Interviewer: The target is a DUF4375 domain-containing protein from Planctomycetales, possibly just one domain of it.

Target sequence: MAFDPQTRLLAGSHRLAPLLNYAGFGYVPGCIEEGGYRVCGRFIAGDRVLELVYRWGLAEVNYSVGNLSMSHAEYMDRLGVADKSVFLSEQHDISCEGFDGLYADLRDYCSDFLAGDASEFAMLAQQRPYLRIIA

Starting minibinder sequence: PPGLTEREIEEIVEAYRRMLRHISPREAKVDLFDKYAEKIDDADYDRLAALFRRARIEHERAAAQ

Predicted starting complex, target first:
Amino acid sequence: MAFDPQTRLLAGSHRLAPLLNYAGFGYVPGCIEEGGYRVCGRFIAGDRVLELVYRWGLAEVNYSVGNLSMSHAEYMDRLGVADKSVFLSEQHDISCEGFDGLYADLRDYCSDFLAGDASEFAMLAQQRPYLRIIA
Amino acid sequence: PPGLTEREIEEIVEAYRRMLRHISPREAKVDLFDKYAEKIDDADYDRLAALFRRARIEHERAAAQ
């Protein structure tokens, strides 16, 4: 069988769907880029978007609420759980592709994005690395 | 033609081991999969992913010594 990244992303999205569909997100397939080897898809609930980019496994995972956005790595870091993230610990393990680790992180750490009012998400998305006292 | 030969798989894994001396495991994986994208079938992808994982673990153990 020829390698088909669209099929791999779709299969991975089905692994995420029980959690995300319960939270009110619907899956929308995205574009195909780079000669068919980079594919994207989105889980959408109103102005909340979880974007998945597949290129030999999950290459990017991005969150947005309206105009505010964070990568998964930024979100886990700003929540203070980057060292506990299953997805981030598995990024160097090619055989995992990332979907199960992402499911675990979504379940364990992303409740404000999935089901809350997104006020914590908004605060974290606007967070800066260091705030200087203005002279 | 679809699919990689056993020799091609061996050459790709050896290239991966060499690349790990200079770039990250993820960069090496993406570069090699991109280079061979038109020949890789589903079974090759899964097999190479497993072989790359073993090579990465071996590389990291050697570097820790």

Designer: All structures and outcomes here are computed rather than measured, with each substitution judged by how a predictive model rates the interface.

Interviewer: The first candidate is Y45L+F52W, both in the binder's third helix. How does it fare?

Designer: The modelled interface deteriorates. The binder's Tyr45 lies against the target's Phe3, Arg8, Trp56 and Glu97, and hydrogen-bonds to Tyr54, Glu97 and the Trp56 backbone. Leucine reaches only Phe3, and the binder's Asp46 also loses its salt bridge to Arg8. Trp52 adds contact with the target's Asp93, and the binder's Tyr16 gains contacts nearby. Losing the ring at 45 is a plausible cause, though the pair cannot be separated. The starting design remains the baseline.

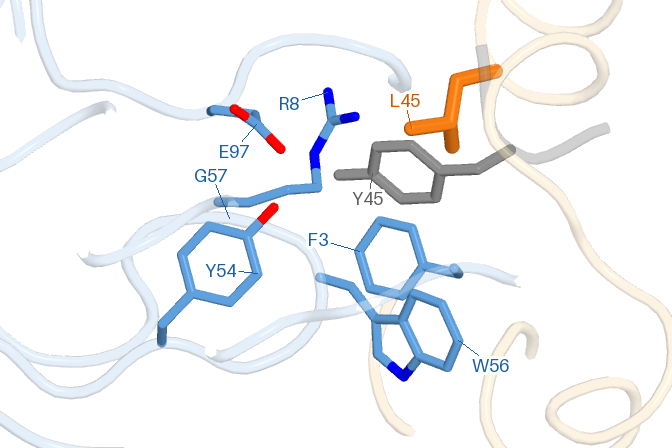
Y45L is shown with the old side chain in gray, the new one in orange, and target residues Phe3, Arg8, Tyr54, Trp56, Gly57 and Glu97 in blue. Only one of the repeated predictions is pictured each time, with dashes for its possible hydrogen bonds; the text counts only contacts that most of the models share.

Interviewer: What about D46S, in the same helix?

Designer: It is predicted to weaken binding. The binder's Asp46 forms a salt bridge with the target's Arg8, whereas the shorter, uncharged serine only grazes it. That suggests the charge pairing is useful, and Asp46 stays.

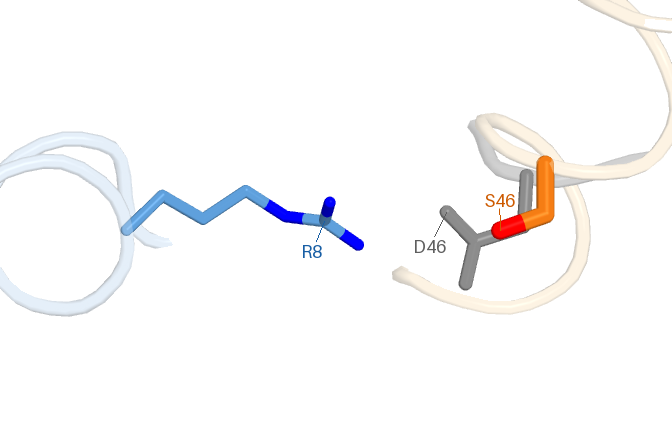
D46S is shown beside the target's Arg8.

Interviewer: And F33L+D41T, in the second helix and the loop after it?

Designer: That candidate scores above the baseline and replaces it. The binder's Phe33 touches the target's Trp56 and Ile94, while leucine keeps only Trp56. Thr41, like the aspartate before it, just brushes the target's first few residues. Elsewhere, the binder's Ile40 settles against Trp56 and its Pro1 against Ala2. A smaller side chain at 33 may let the binder sit better around the tryptophan, but neither substitution can be credited alone.

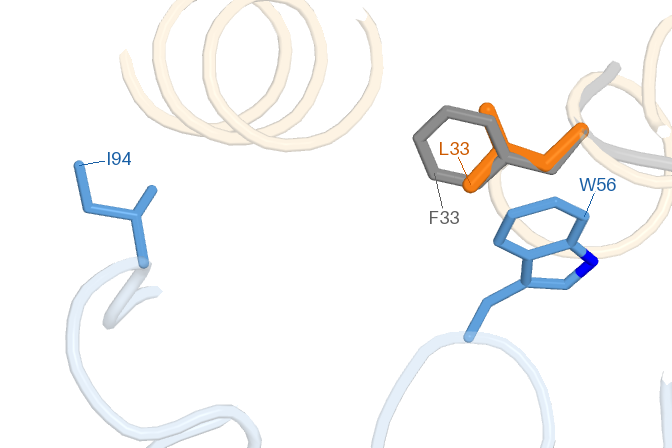
F33L is shown with the target's Trp56 and Ile94.

Interviewer: How does D34N do, in the second helix?

Designer: It is predicted to be strongly deleterious, so it is dropped. The binder's Asp34 makes a salt bridge with the target's Arg55 and a hydrogen bond to Trp56. Asparagine is nearly the same shape and hydrogen-bonds to both, but has no charge. A new salt bridge from the binder's Arg56 to the target's Asp93 does not compensate. I infer that the negative charge itself matters at 34.

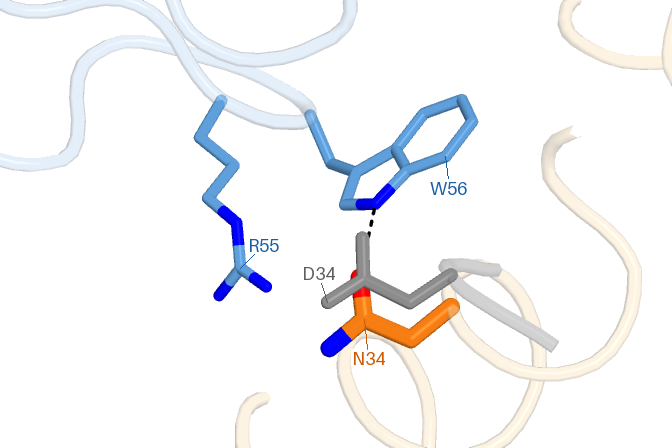
D34N is shown with the target's Arg55 and Trp56.

Interviewer: What happens with E38F+D46N?

Designer: The pair scores below the baseline and is set aside. Binder position 38, in the second helix, hardly meets the target's Tyr37 as either glutamate or phenylalanine. Asn46 reduces the salt bridge with the target's Arg8 to a hydrogen bond, while the binder's Arg53 and Arg56 gain salt bridges to Asp93. The result agrees with the serine candidate in favoring a charge at 46, although Phe38 could share the blame.

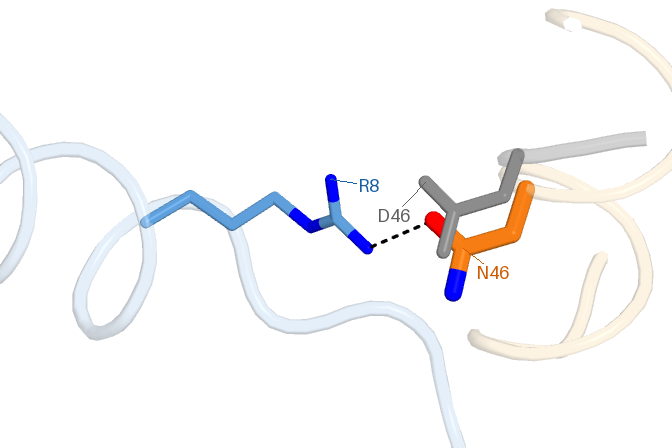
D46N is shown next to the target's Arg8.

Interviewer: Next is R53Y, further along the third helix.

Designer: The modelled interface improves, and this becomes the baseline. By this stage the binder's Arg53 simply rests against the target's Ile94. Tyrosine spreads across His92, Asp93 and Ile94, so a broad ring seems to suit this loop better than a flexible charged chain. The binder's Pro25 and Arg26 also pick up contacts with the target's Glu90, and its Asp42 lies against Met1.

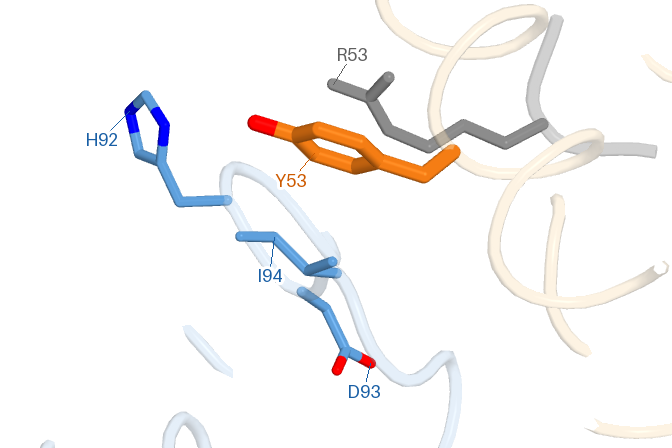
R53Y is shown with the target's His92, Asp93 and Ile94.

Interviewer: What does D34R do?

Designer: It is predicted to destabilize the complex. The binder gives up both the salt bridge to the target's Arg55 and the hydrogen bond to Trp56, and the new arginine merely skims the tryptophan. A positive side chain cannot replace an acid as the partner of Arg55, so the baseline keeps Asp34.

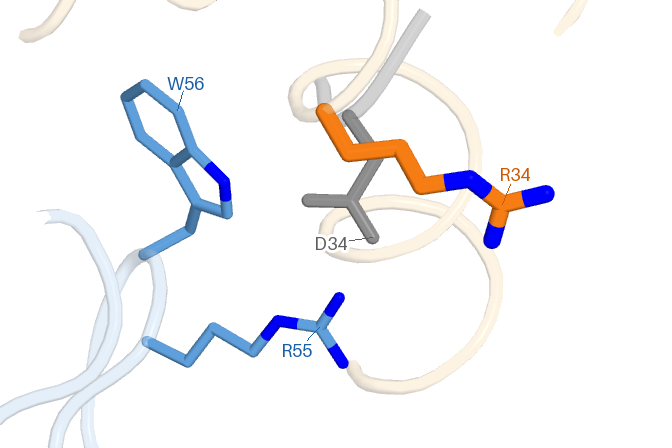
D34R is shown alongside the target's Arg55 and Trp56.

Interviewer: And D34L at the same position?

Designer: Leucine scores far below the baseline and is discarded. It can form neither a salt bridge nor a side-chain hydrogen bond, and it makes only glancing contact with the target's Arg55 and Trp56. The binder's Tyr45 gains a hydrogen bond to the target's Tyr54, which does not offset the loss. Despite the neighboring tryptophan, this spot appears to call for an acid.

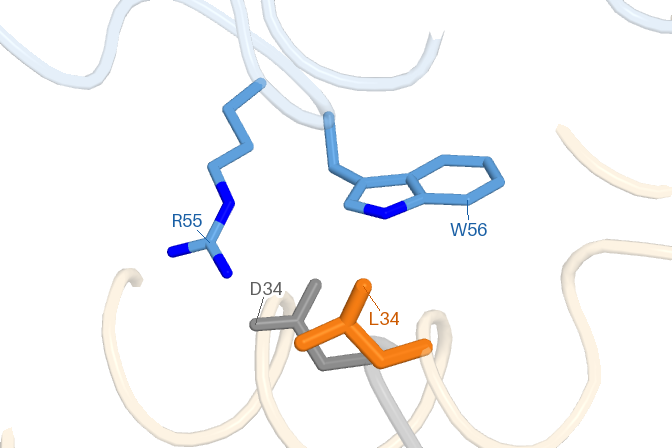
D34L is shown near the target's Arg55 and Trp56.

Interviewer: How about Y45F, in the third helix?

Designer: It is predicted to strengthen binding, and it is carried forward. Phenylalanine keeps the ring against the target's Phe3, Arg8, Trp56 and Glu97. Removing the hydroxyl costs the hydrogen bonds to Glu97 and to the backbone of Trp56 and Gly57, and the binder's Tyr53 also loses touch with Asp93. The contacts alone do not explain the gain. Perhaps those bonds did not repay the cost of taking the hydroxyl out of water.

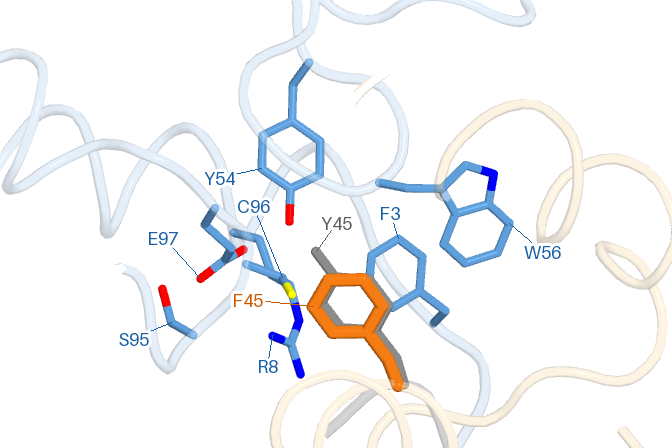
Y45F is shown among the target's Phe3, Arg8, Tyr54, Trp56, Ser95, Cys96 and Glu97.

Interviewer: What comes of I40Q, in the loop between the second and third helices?

Designer: It is predicted to be deleterious, so the binder keeps Ile40. Both side chains lie against the target's Trp56, so the partner is unchanged. A branched hydrocarbon may simply cover the indole ring better than a flexible chain ending in a polar amide.

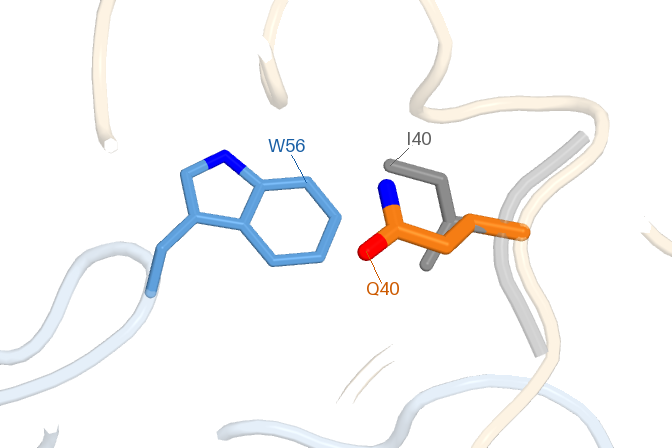
I40Q is shown against the target's Trp56.

Interviewer: And A49H, in the third helix?

Designer: The modelled interface deteriorates sharply, and the baseline stands. The binder's Ala49 fits against the target's Ser95 and Cys96. Histidine hydrogen-bonds to the Ser95 backbone and touches Cys96 and Glu97, but the binder's Phe52 loses its contact with Cys96. My reading is that the bulkier residue crowds a close approach between helix and loop, at a cost the new bond cannot cover.

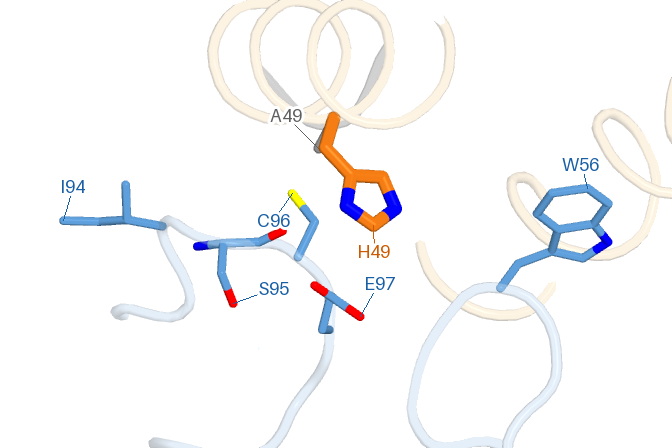
A49H is shown with the target's Trp56, Ile94, Ser95, Cys96 and Glu97.

Interviewer: How does A37E compare, in the second helix?

Designer: It is predicted to be neutral, and the baseline keeps alanine. Glutamate at binder position 37 touches the target's Trp56 as alanine does, and its charge finds no partner. The binder's Ala49 loses contact with Cys96 at no evident cost. Position 37 seems to have room for a longer side chain without gaining from this one.

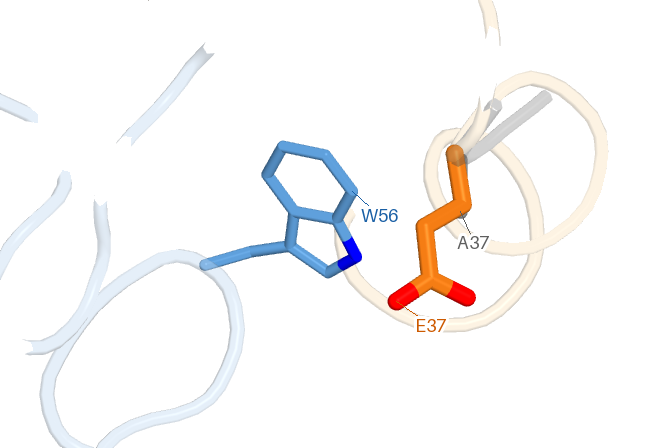
A37E is shown beside the target's Trp56.

Interviewer: What about P25N+A50S, in the second and third helices?

Designer: Together they are predicted to weaken binding greatly, and neither is kept. The binder shifts on the target. Its Pro25 lay against the target's Glu90, whereas Asn25 meets His92, and its Arg26 loses contacts with Phe87 and the backbone hydrogen bond with Glu90. Ala50 only brushed Ile94, and serine has no consistent partner. New contacts from the binder's Ile40 to Phe3 and Ala49 to Ile94 do not rescue it. The rigid proline may help position Arg26, but this pair does not isolate that effect.

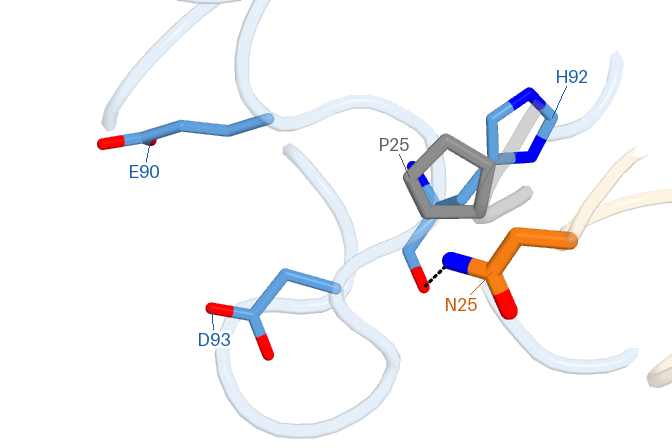
P25N is shown with the target's Glu90, His92 and Asp93.

Interviewer: Then there is T41D+F45L, in the loop and the third helix.

Designer: It scores far below the baseline and is dropped. The model cannot place this binder reliably, so there are no new contacts to interpret. In the baseline, Thr41 is marginal to the interface, while Phe45 sits among the target's Phe3, Arg8, Trp56 and Glu97. Asp41 was present in the starting design, and the earlier candidate with Leu45 also lost ground. That points toward the missing ring, although leucine never appears alone.

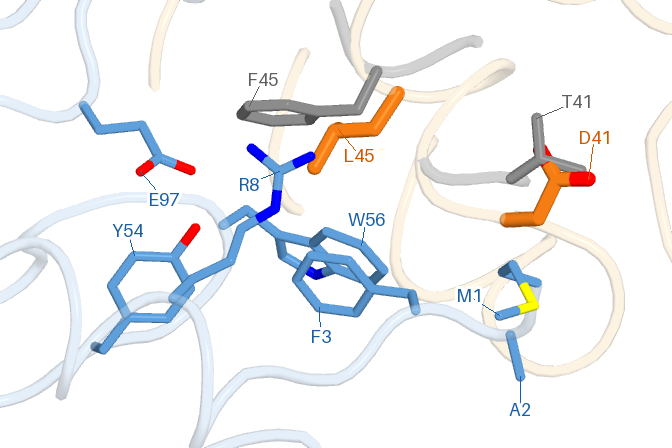
F45L and T41D are shown with the target's Met1, Ala2, Phe3, Arg8, Tyr54, Trp56 and Glu97.

Interviewer: What is the result of I40L+T41V, both in that loop?

Designer: They are predicted to destabilize the complex, so the loop stays as it is. The binder's Leu40 keeps the target's Trp56 and adds Phe3, and Val41 makes firmer contact with Met1, while the binder's Pro1 loses Ala2. These contacts do not clearly account for the decline. The loop may prefer the shape of isoleucine or the hydroxyl of threonine.

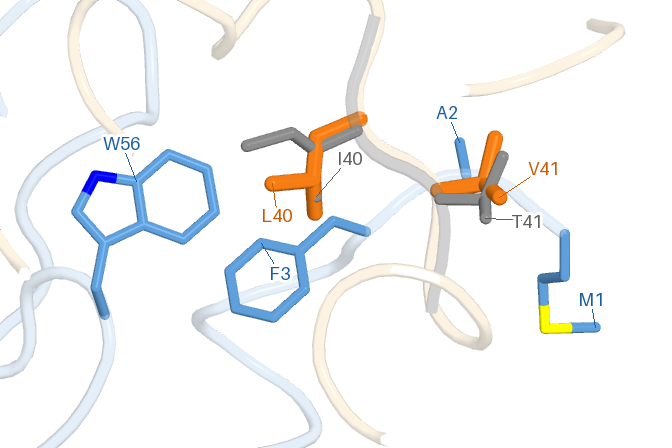
I40L and T41V are shown with the target's Met1, Ala2, Phe3 and Trp56.

Interviewer: And R26P, near the start of the second helix?

Designer: It is predicted to be highly deleterious, and Arg26 stays. That binder arginine lies against the target's Phe87 and Glu90, hydrogen-bonds to the Phe87 backbone, and holds Glu90 through both a salt bridge and a backbone hydrogen bond. Proline has neither the charge nor a backbone NH, and touches only His92. The binder shifts, with its Pro25 leaving Glu90 and its Lys29 leaving the target's Trp56 for the His92 backbone. Arg26 appears to anchor this end of the helix.

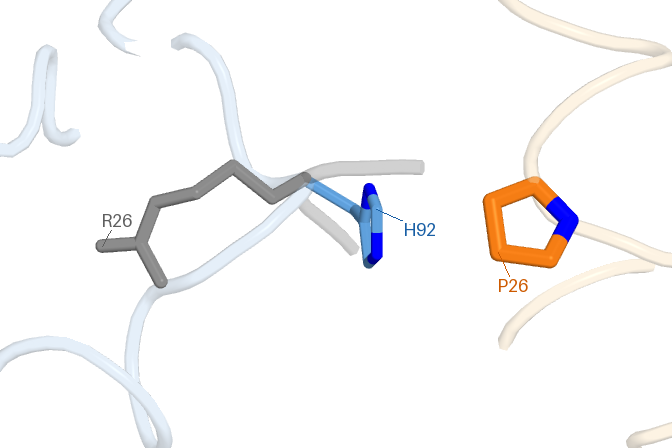
R26P is shown near the target's His92, with the old binder superimposed on the new pose.

Interviewer: How does D34R fare now that the baseline carries Phe45?

Designer: The modelled interface deteriorates severely, and the substitution is again rejected. The binder's Arg34 now sits close to the target's Arg55, putting like charges where a salt bridge was. The binder's Pro25 loses Glu90 and its Arg26 loses Phe87, despite new backbone hydrogen bonds to the target's Tyr37 and Phe3. Repulsion may add to the cost here, but the loss shared by every replacement at 34 is the negative charge.

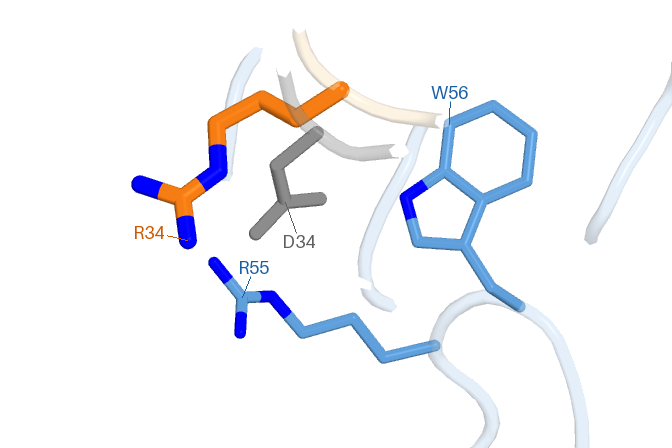
D34R is shown with the target's Arg55 and Trp56.

Interviewer: Which design comes out best overall?

Designer: The one carrying F33L+D41T+Y45F+R53Y. It scores far above the starting design, and its interface is predicted with confidence.

Final sequence: PPGLTEREIEEIVEAYRRMLRHISPREAKVDLLDKYAEKITDADFDRLAALFYRARIEHERAAAQ

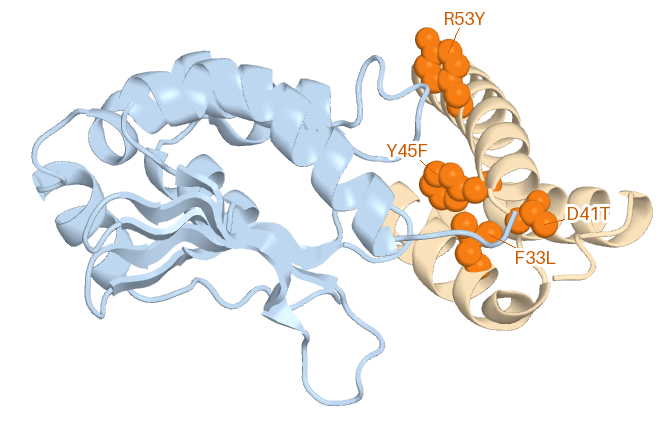
The final complex is shown with the target in pale blue, the binder in pale orange, and the side chains that differ from the start as orange spheres.

Interviewer: What does this target want from a binder?

Designer: The predictions favor nonpolar contact around the target's Trp56, supplied by the binder's Leu33, Ala37, Ile40 and Phe45, with Lys29 also lying against it and bonding to its backbone. Position 45 does best as an aromatic ring without a hydroxyl. Along the target's loop from Ile94 to Cys96, they favor a small residue at 49 and tyrosine at 53, with Phe52 alongside.

They also favor matched charges: binder Asp34 for the target's Arg55, Asp46 for Arg8, and Arg26, next to Pro25, for Glu90. The changes to avoid are removing those charges, especially at 34 and 26, adding bulk at 49, putting a polar residue at 40 and, probably, losing the ring at 45. Extra contacts or hydrogen bonds are not enough on their own to improve predicted binding.